Biochemist: A tryptophan stands out on one helix of our target, a bacterial DUF3800 domain-containing protein.

The target sequence is: MILYLDESGDLGFEFSDPYRRGGSSRYLTIAFLLIDRNKKHLTKRIVKKIYKHERVPSHIELKGNKVSPEGLKFFSNKVVDLLSKYQTTKISTITVKKQNVQKHIRKDHNKLYNYMIKLSLEDICPDIRLLSFIPDPRSIKVKSGDSLINYLQTVVWLELNKKTHIEEVKQESHSSLNLQFVDYIAHIIWSNYEDNNQTKGYSILQSHIIDKQLFF

The starting design, a helical minibinder of 89 residues, is: GITMKELLNKMVKIVKDFAKDDKEGRKAVIKTFKGYMNKVFFEKIEKAKKKYKKKGTPEGEKKFFKALDKIQKKTKEYLKEFKEAVKKL

This is the structural model for those sequences.
Amino acid sequence: MILYLDESGDLGFEFSDPYRRGGSSRYLTIAFLLIDRNKKHLTKRIVKKIYKHERVPSHIELKGNKVSPEGLKFFSNKVVDLLSKYQTTKISTITVKKQNVQKHIRKDHNKLYNYMIKLSLEDICPDIRLLSFIPDPRSIKVKSGDSLINYLQTVVWLELNKKTHIEEVKQESHSSLNLQFVDYIAHIIWSNYEDNNQTKGYSILQSHIIDKQLFF
Amino acid sequence: GITMKELLNKMVKIVKDFAKDDKEGRKAVIKTFKGYMNKVFFEKIEKAKKKYKKKGTPEGEKKFFKALDKIQKKTKEYLKEFKEAVKKL
């Protein structure tokens, strides 16, 4: 199985200015897609349908924050249809309220980020032989380096008592579509908390995914 | 390098000499031991991958996962042994 990861928001703790006016986001959301290798084309097809719905050429990266509210509603409905058909496919999010993070933790972005991933693995890690981990290359996880994979392997083996080996896959030429899928999930969930977003995407998805809250 | 048994004995001695009556110090040494142990076993995982997955055959993959099972079992055994040795101090 494959685990894709992306986030929305930042790890800054500068709240004196609004997020879009030089300040940090108040929330950070990490989103995960757990999917079988032989089903990864299904989520890619959903992203391609979003490109068609939004009339965006396939060579342009379409970020979740650029998808119309109607497009995000369409996406969310397609995701729910997929999840209803394929019980081994799982979507998980974890959102931290950064204003409630204790000051001693704020100095170590990697510790908070790694802890959020650990909590999500506790919910979704399958008991299988191999889990391929594919983070967005621009994610905060990439800046953490190999120490994250070692940490997560320790968690899976010693805390979750599962046989699963975690292997980071650094190259997947078509992973951008499934990373865009996860980007759309992260954006929908994050914008509900950060912007009180009025799209129906969140309300459609919420009961069909794990929507974990940290330090609310 | 150092064997896992040698590392275990060294880290128990550190607790005995410097953190015997310090609950937070014991937690820190246990966390440090987990970190070193994971590095040692991660290197063994990479060696097993090179040895058994190089050809990409089903037989190689089966041997790789058998090697992983042994590494995982030893990891759990060493962690348990370390915690018990520290508890007895």

How should I read the results?

Structural biologist: Every structure and every effect on binding comes from computation, with nothing measured. Each round alters the parent sequence, meaning the best binder design so far.

Biochemist: What comes of changing phenylalanine 42 to leucine and isoleucine 45 to methionine, in the binder's second helix?

Structural biologist: The pair is predicted to be harmful, so the start remains the parent sequence. Neither design can be placed reliably on the target, which leaves no contacts to explain the difference.

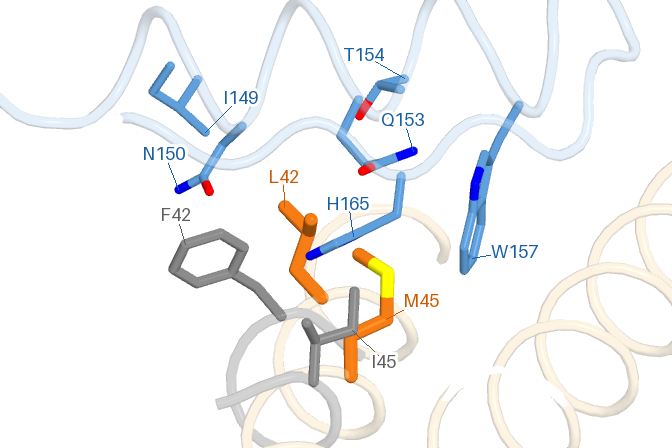
Phenylalanine 42 to leucine and isoleucine 45 to methionine, with old side chains gray, new ones orange, and target residues including Gln153 and Trp157 blue. These views use one predicted model apiece and draw its polar contacts as dashes; a bond that most other predictions lack is treated as absent in the text.

Biochemist: And phenylalanine 65 to tyrosine, in the third helix?

Structural biologist: It scores level with the parent sequence and is not kept. The ring gains a hydroxyl, but where the binder sits is still uncertain.

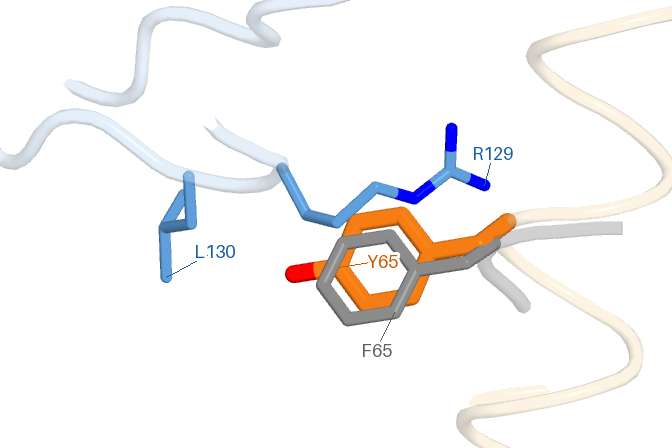
Phenylalanine 65 to tyrosine, with target Arg129 and Leu130.

Biochemist: How does glutamine 72 to valine fare, on the same helix?

Structural biologist: The modelled interaction gets weaker, and glutamine stays. Valine's branched side chain generally suits helices less well, though without a dependable pose that is only a guess.

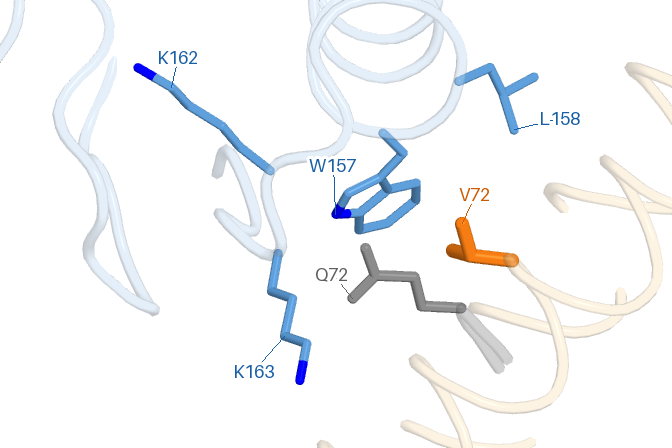
Glutamine 72 to valine, with target Trp157, Leu158, Lys162 and Lys163.

Biochemist: What about phenylalanine 65 to valine with glutamine 72 to methionine?

Structural biologist: That scores below the parent sequence and is dropped. It removes an aromatic ring and a polar amide together, and the placement remains too uncertain to blame either.

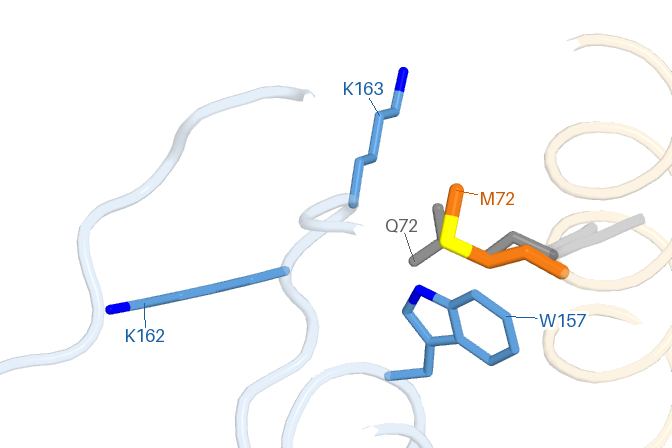
Glutamine 72 to methionine, with target Trp157, Lys162 and Lys163.

Biochemist: Back in the second helix, what do lysine 27 to phenylalanine and isoleucine 30 to tyrosine do?

Structural biologist: They are predicted to be helpful, and both enter the parent sequence. The binder now takes a well-defined position, yet neither new ring touches the target consistently. They may help indirectly by settling the binder's helices, but the contacts don't explain the gain.

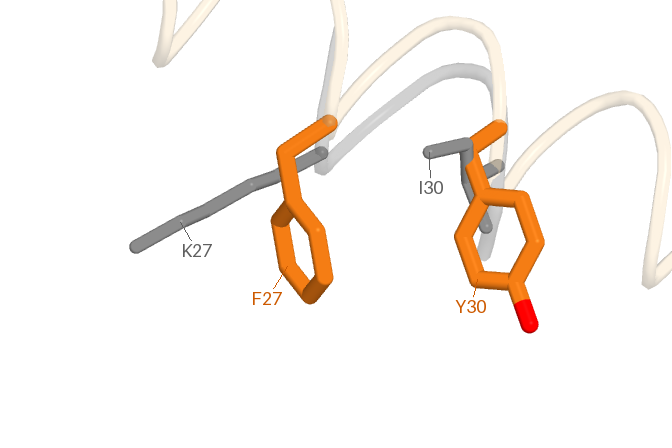
Lysine 27 to phenylalanine and isoleucine 30 to tyrosine, with no target residue near enough to draw.

Biochemist: How about glutamine 72 to arginine and leucine 79 to tyrosine, both in the third helix?

Structural biologist: They are predicted to be harmless, but bring no gain and are set aside. Arg72 still lies against target Trp157, trading glutamine's hydrogen bond to the Lys162 backbone for packing against Lys163. Tyr79 meets target Leu158 as leucine does. Elsewhere, binder Lys34 gains a salt bridge to target Glu159 while binder Asp69 loses one to Arg129, so the exchanges may cancel.

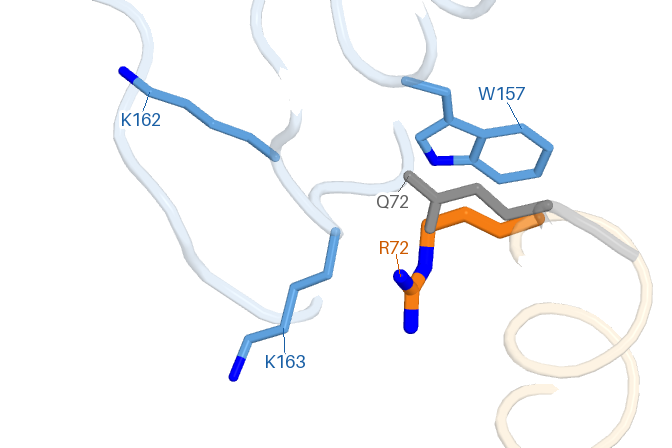
Glutamine 72 to arginine, with target Trp157, Lys162 and Lys163.

Biochemist: What follows from isoleucine 71 to valine and threonine 75 to alanine, a helical turn apart?

Structural biologist: The modelled interaction gets weaker, so neither is kept. In the parent sequence, Ile71 rests on target Trp157 and Thr75 on target Leu158. With both shortened, the binder has no reliable placement, suggesting that at least one needs its full reach to cover this hydrophobic patch.

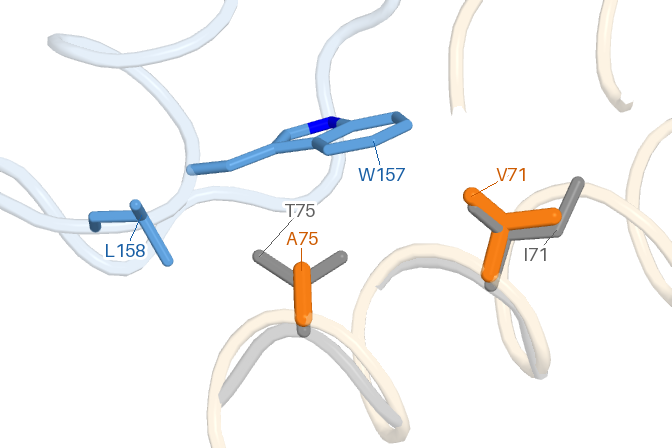
Isoleucine 71 to valine and threonine 75 to alanine, with target Trp157 and Leu158.

Biochemist: The next round combines lysine 34 to leucine, asparagine 38 to glycine, glutamine 72 to arginine and leucine 79 to tyrosine. What happens?

Structural biologist: It scores above the parent sequence, and all four carry forward. In the second helix, Lys34 and Asn38 only graze the target around Thr154 and Leu158, and their replacements do little more, but binder Met37 now settles against Leu158. Arg72 and Tyr79 repeat their earlier contacts. Since that pair alone makes no difference, the gain seems to need something from positions 34 and 38. Shedding polar side chains may suit the nonpolar surface, even though some contacts go, including binder Phe42 against target Gln153.

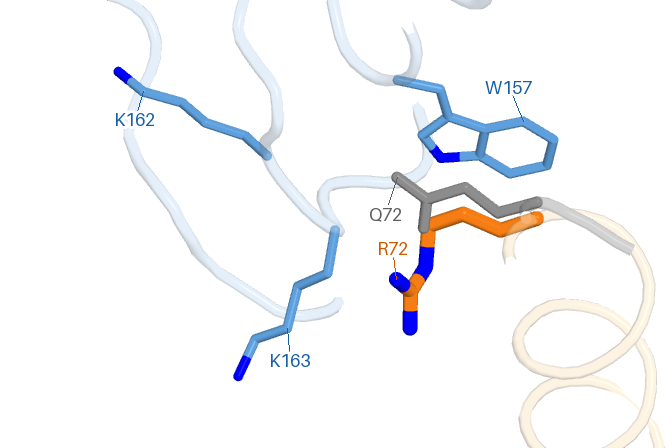
Glutamine 72 to arginine, shown beside target Trp157, Lys162 and Lys163.

Biochemist: What does phenylalanine 65 to glutamine do by itself?

Structural biologist: This substitution is predicted to be harmful and is discarded. Phe65 lies against target Arg129 and Leu130, whereas glutamine keeps only Arg129. Binder Asp69 regains its salt bridge to Arg129, but binder Lys53 loses one to target Glu167. A flexible amide may be a poor replacement for a broad, flat ring.

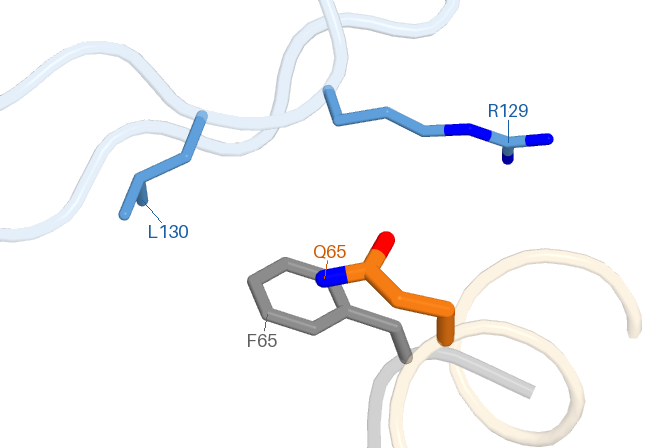
Phenylalanine 65 to glutamine, with target Arg129 and Leu130.

Biochemist: And phenylalanine 65 to tyrosine, on this parent sequence?

Structural biologist: The modelled interaction is essentially unchanged, and phenylalanine stays. Like the glutamine variant, this one keeps target Arg129 and loses both Leu130 and the Glu167 salt bridge. Those losses alone therefore cannot explain glutamine's result. I infer that the aromatic ring itself matters, perhaps because it packs well against arginine.

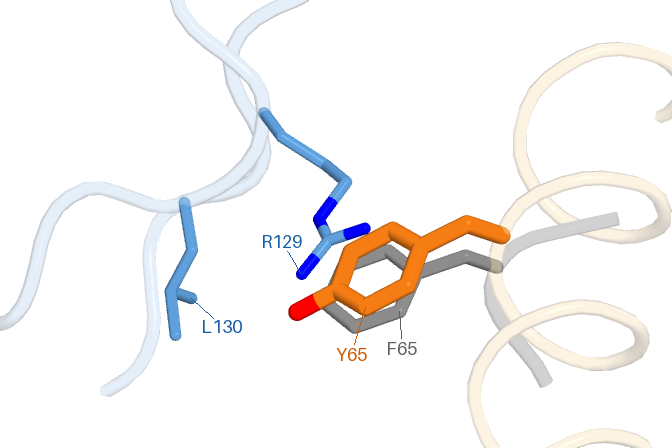
Phenylalanine 65 to tyrosine, shown beside target Arg129 and Leu130.

Biochemist: What about isoleucine 71 to lysine with lysine 76 to phenylalanine, along the third helix?

Structural biologist: That scores far below the parent sequence and is rejected. Beforehand, Ile71 covers target Trp157, while Lys76 just brushes Trp157, Leu158 and Asn161. Afterwards, no trustworthy pose remains. Putting a charge where a hydrocarbon meets the tryptophan is a plausible cause, although the phenylalanine could contribute.

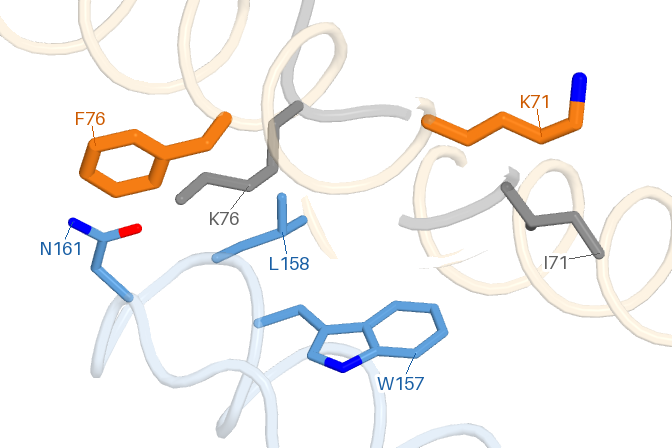
Isoleucine 71 to lysine and lysine 76 to phenylalanine, with target Trp157, Leu158 and Asn161.

Biochemist: How does phenylalanine 41 to asparagine turn out, in the second helix?

Structural biologist: The modelled interaction gets much stronger, and Asn41 joins the parent sequence. Phe41 presses on target Gln153, Thr154 and Trp157, while asparagine only skims Trp157. However, the backbone of binder Gly38 now hydrogen-bonds to Thr154, and binder Ile45 shifts from Trp157 to target His165. The bulky ring probably props the two helices apart. A residue can make plenty of contact and still obstruct a better fit.

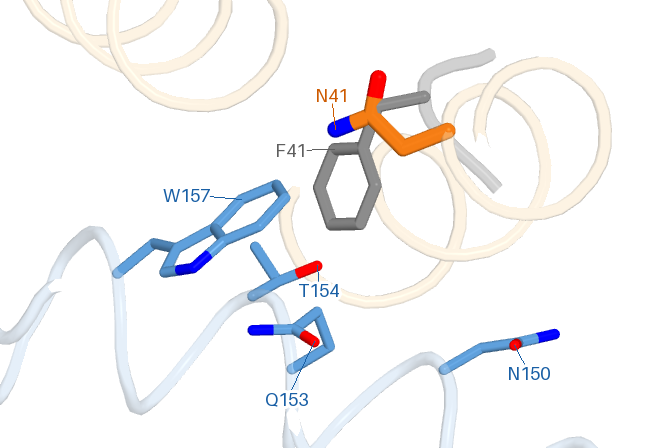
Phenylalanine 41 to asparagine, with target Asn150, Gln153, Thr154 and Trp157.

Biochemist: What of leucine 34 to tryptophan and leucine 68 to histidine, one on each of those binder helices?

Structural biologist: Together they are predicted to be harmful, so both leucines stay. Trp34 adds contact with target Val155, and His68 adds packing on target Trp157 and a hydrogen bond to His165, which Leu68 already touches. But the backbone hydrogen bonds from binder positions 34 and 38 to target Thr154 both disappear, and binder Lys31 ends up near the like charge of target Lys111. My reading is that extra bulk spoils the close approach, though neither substitution appears alone.

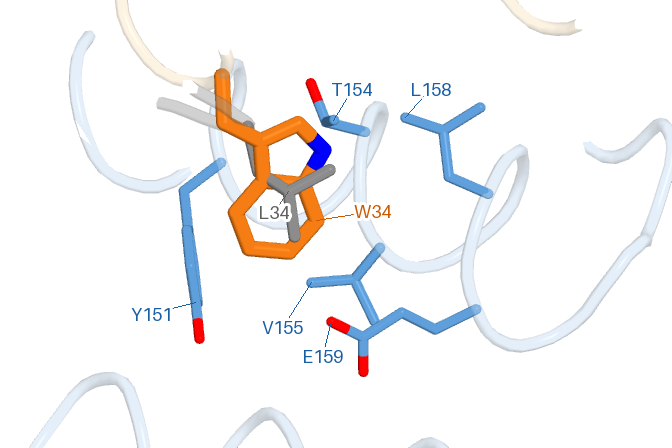
Leucine 34 to tryptophan, with target Tyr151, Thr154, Val155, Leu158 and Glu159.

Biochemist: And lysine 31 to glutamate with glycine 35 to tyrosine, in the second helix?

Structural biologist: This round scores above the parent sequence and replaces it. Lys31 and Gly35 hardly reach target Tyr151, but both new side chains pack against it. Glu31 also hydrogen-bonds to it and forms a salt bridge with target Lys118, while Tyr35 extends to target Ser147. These gains apparently outweigh placing Glu31 near the negative charge of target Glu159, and the credit belongs to the pair.

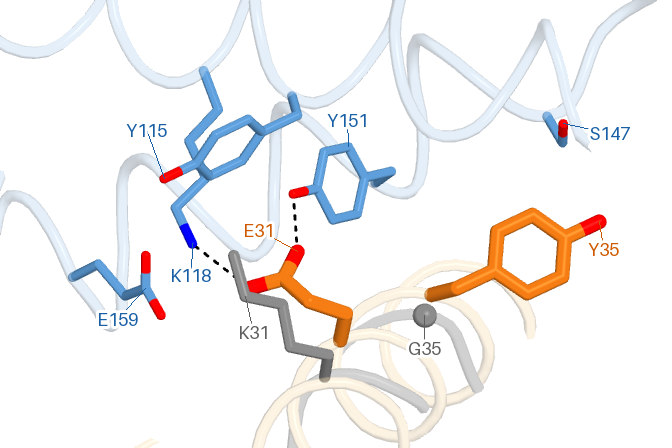
Lysine 31 to glutamate and glycine 35 to tyrosine, with target Lys118, Ser147, Tyr151 and Glu159.

Biochemist: What happens with glutamate 31 to lysine, leucine 34 to lysine, glycine 38 to serine and arginine 72 to glutamine?

Structural biologist: The modelled interaction gets much weaker, and none is retained. Lys31 loses glutamate's links to target Lys118 and Tyr151, and binder Tyr35 loses its packing too. Lys34 gains a salt bridge to target Glu159 and Ser38 touches target Asn150, but neither keeps the backbone hydrogen bond to Thr154. Gln72 swaps target Lys163 for the Lys162 backbone. The second helix seems to lose its snug fit, which a new salt bridge cannot repay.

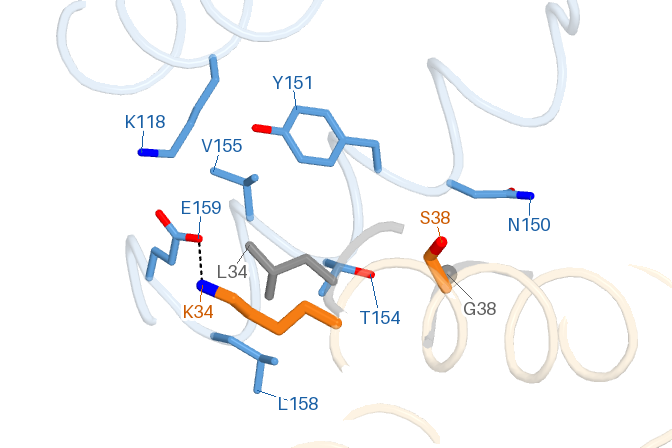
Leucine 34 to lysine and glycine 38 to serine, with target Asn150, Thr154, Leu158 and Glu159.

Biochemist: How do lysine 39 to aspartate and lysine 49 to arginine compare, further along that helix?

Structural biologist: They are predicted to be harmless, with no advantage, so the parent sequence stands. Asp39 hydrogen-bonds to target Asn150, which lysine only grazes. Arg49 keeps the salt bridge to target Glu167 and adds a hydrogen bond to His165. Meanwhile, binder Tyr35 and Met37 lose packing on target Ser147 and Leu158, respectively. New hydrogen bonds must compete with water and may merely offset those losses.

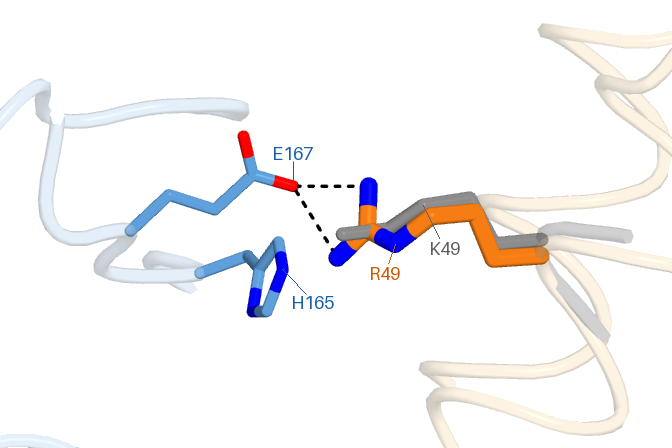
Lysine 49 to arginine, with target His165 and Glu167.

Biochemist: Which design comes out best overall?

Structural biologist: The one from the round that introduces Glu31 and Tyr35. It also carries Phe27, Tyr30, Leu34, Gly38, Asn41, Arg72 and Tyr79, scores far above the start, and has a confidently predicted interface.

Its sequence is: GITMKELLNKMVKIVKDFAKDDKEGRFAVYETFLYYMGKVNFEKIEKAKKKYKKKGTPEGEKKFFKALDKIRKKTKEYYKEFKEAVKKL

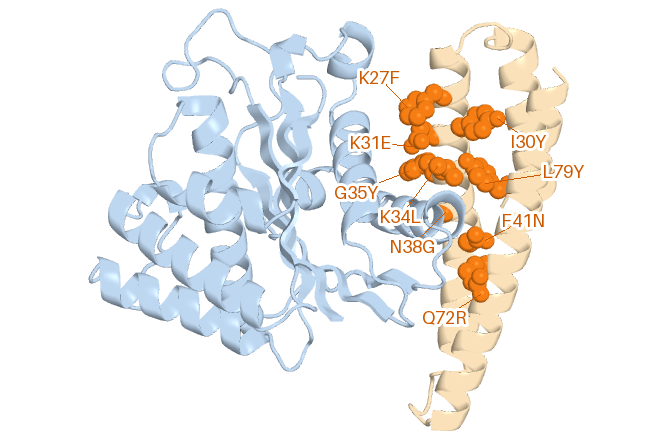
The whole final complex, with the target pale blue, the binder pale orange, and side chains that differ from the start as orange spheres.

Biochemist: So what does this target want from a binder?

Structural biologist: The predictions favor covering target Trp157 and Leu158 with side chains that offer enough nonpolar surface. Binder Ile71 and Arg72 meet the tryptophan, while Leu34, Met37, Thr75, Lys76 and Tyr79 surround the leucine. They also favor a close backbone approach to target Thr154, with leucine at binder position 34, glycine at 38 and a modest side chain such as asparagine at 41.

Around that center, the favored design sets aromatic Phe27, Tyr35 and Phe65 against target Tyr115, Tyr151 and Arg129, respectively, with tyrosine tolerated at 65. It also pairs opposite charges, binder Glu31 with target Lys118 and binder Lys49 with target Glu167.

The predictions argue against phenylalanine at 41 and glutamine at 65. Less certainly, because those substitutions come in groups, they disfavor shortening 71 and 75, lysine at 31 or 71, and extra bulk at 34 or 38. Added contacts are not expected to help if they cost the close fit against Thr154.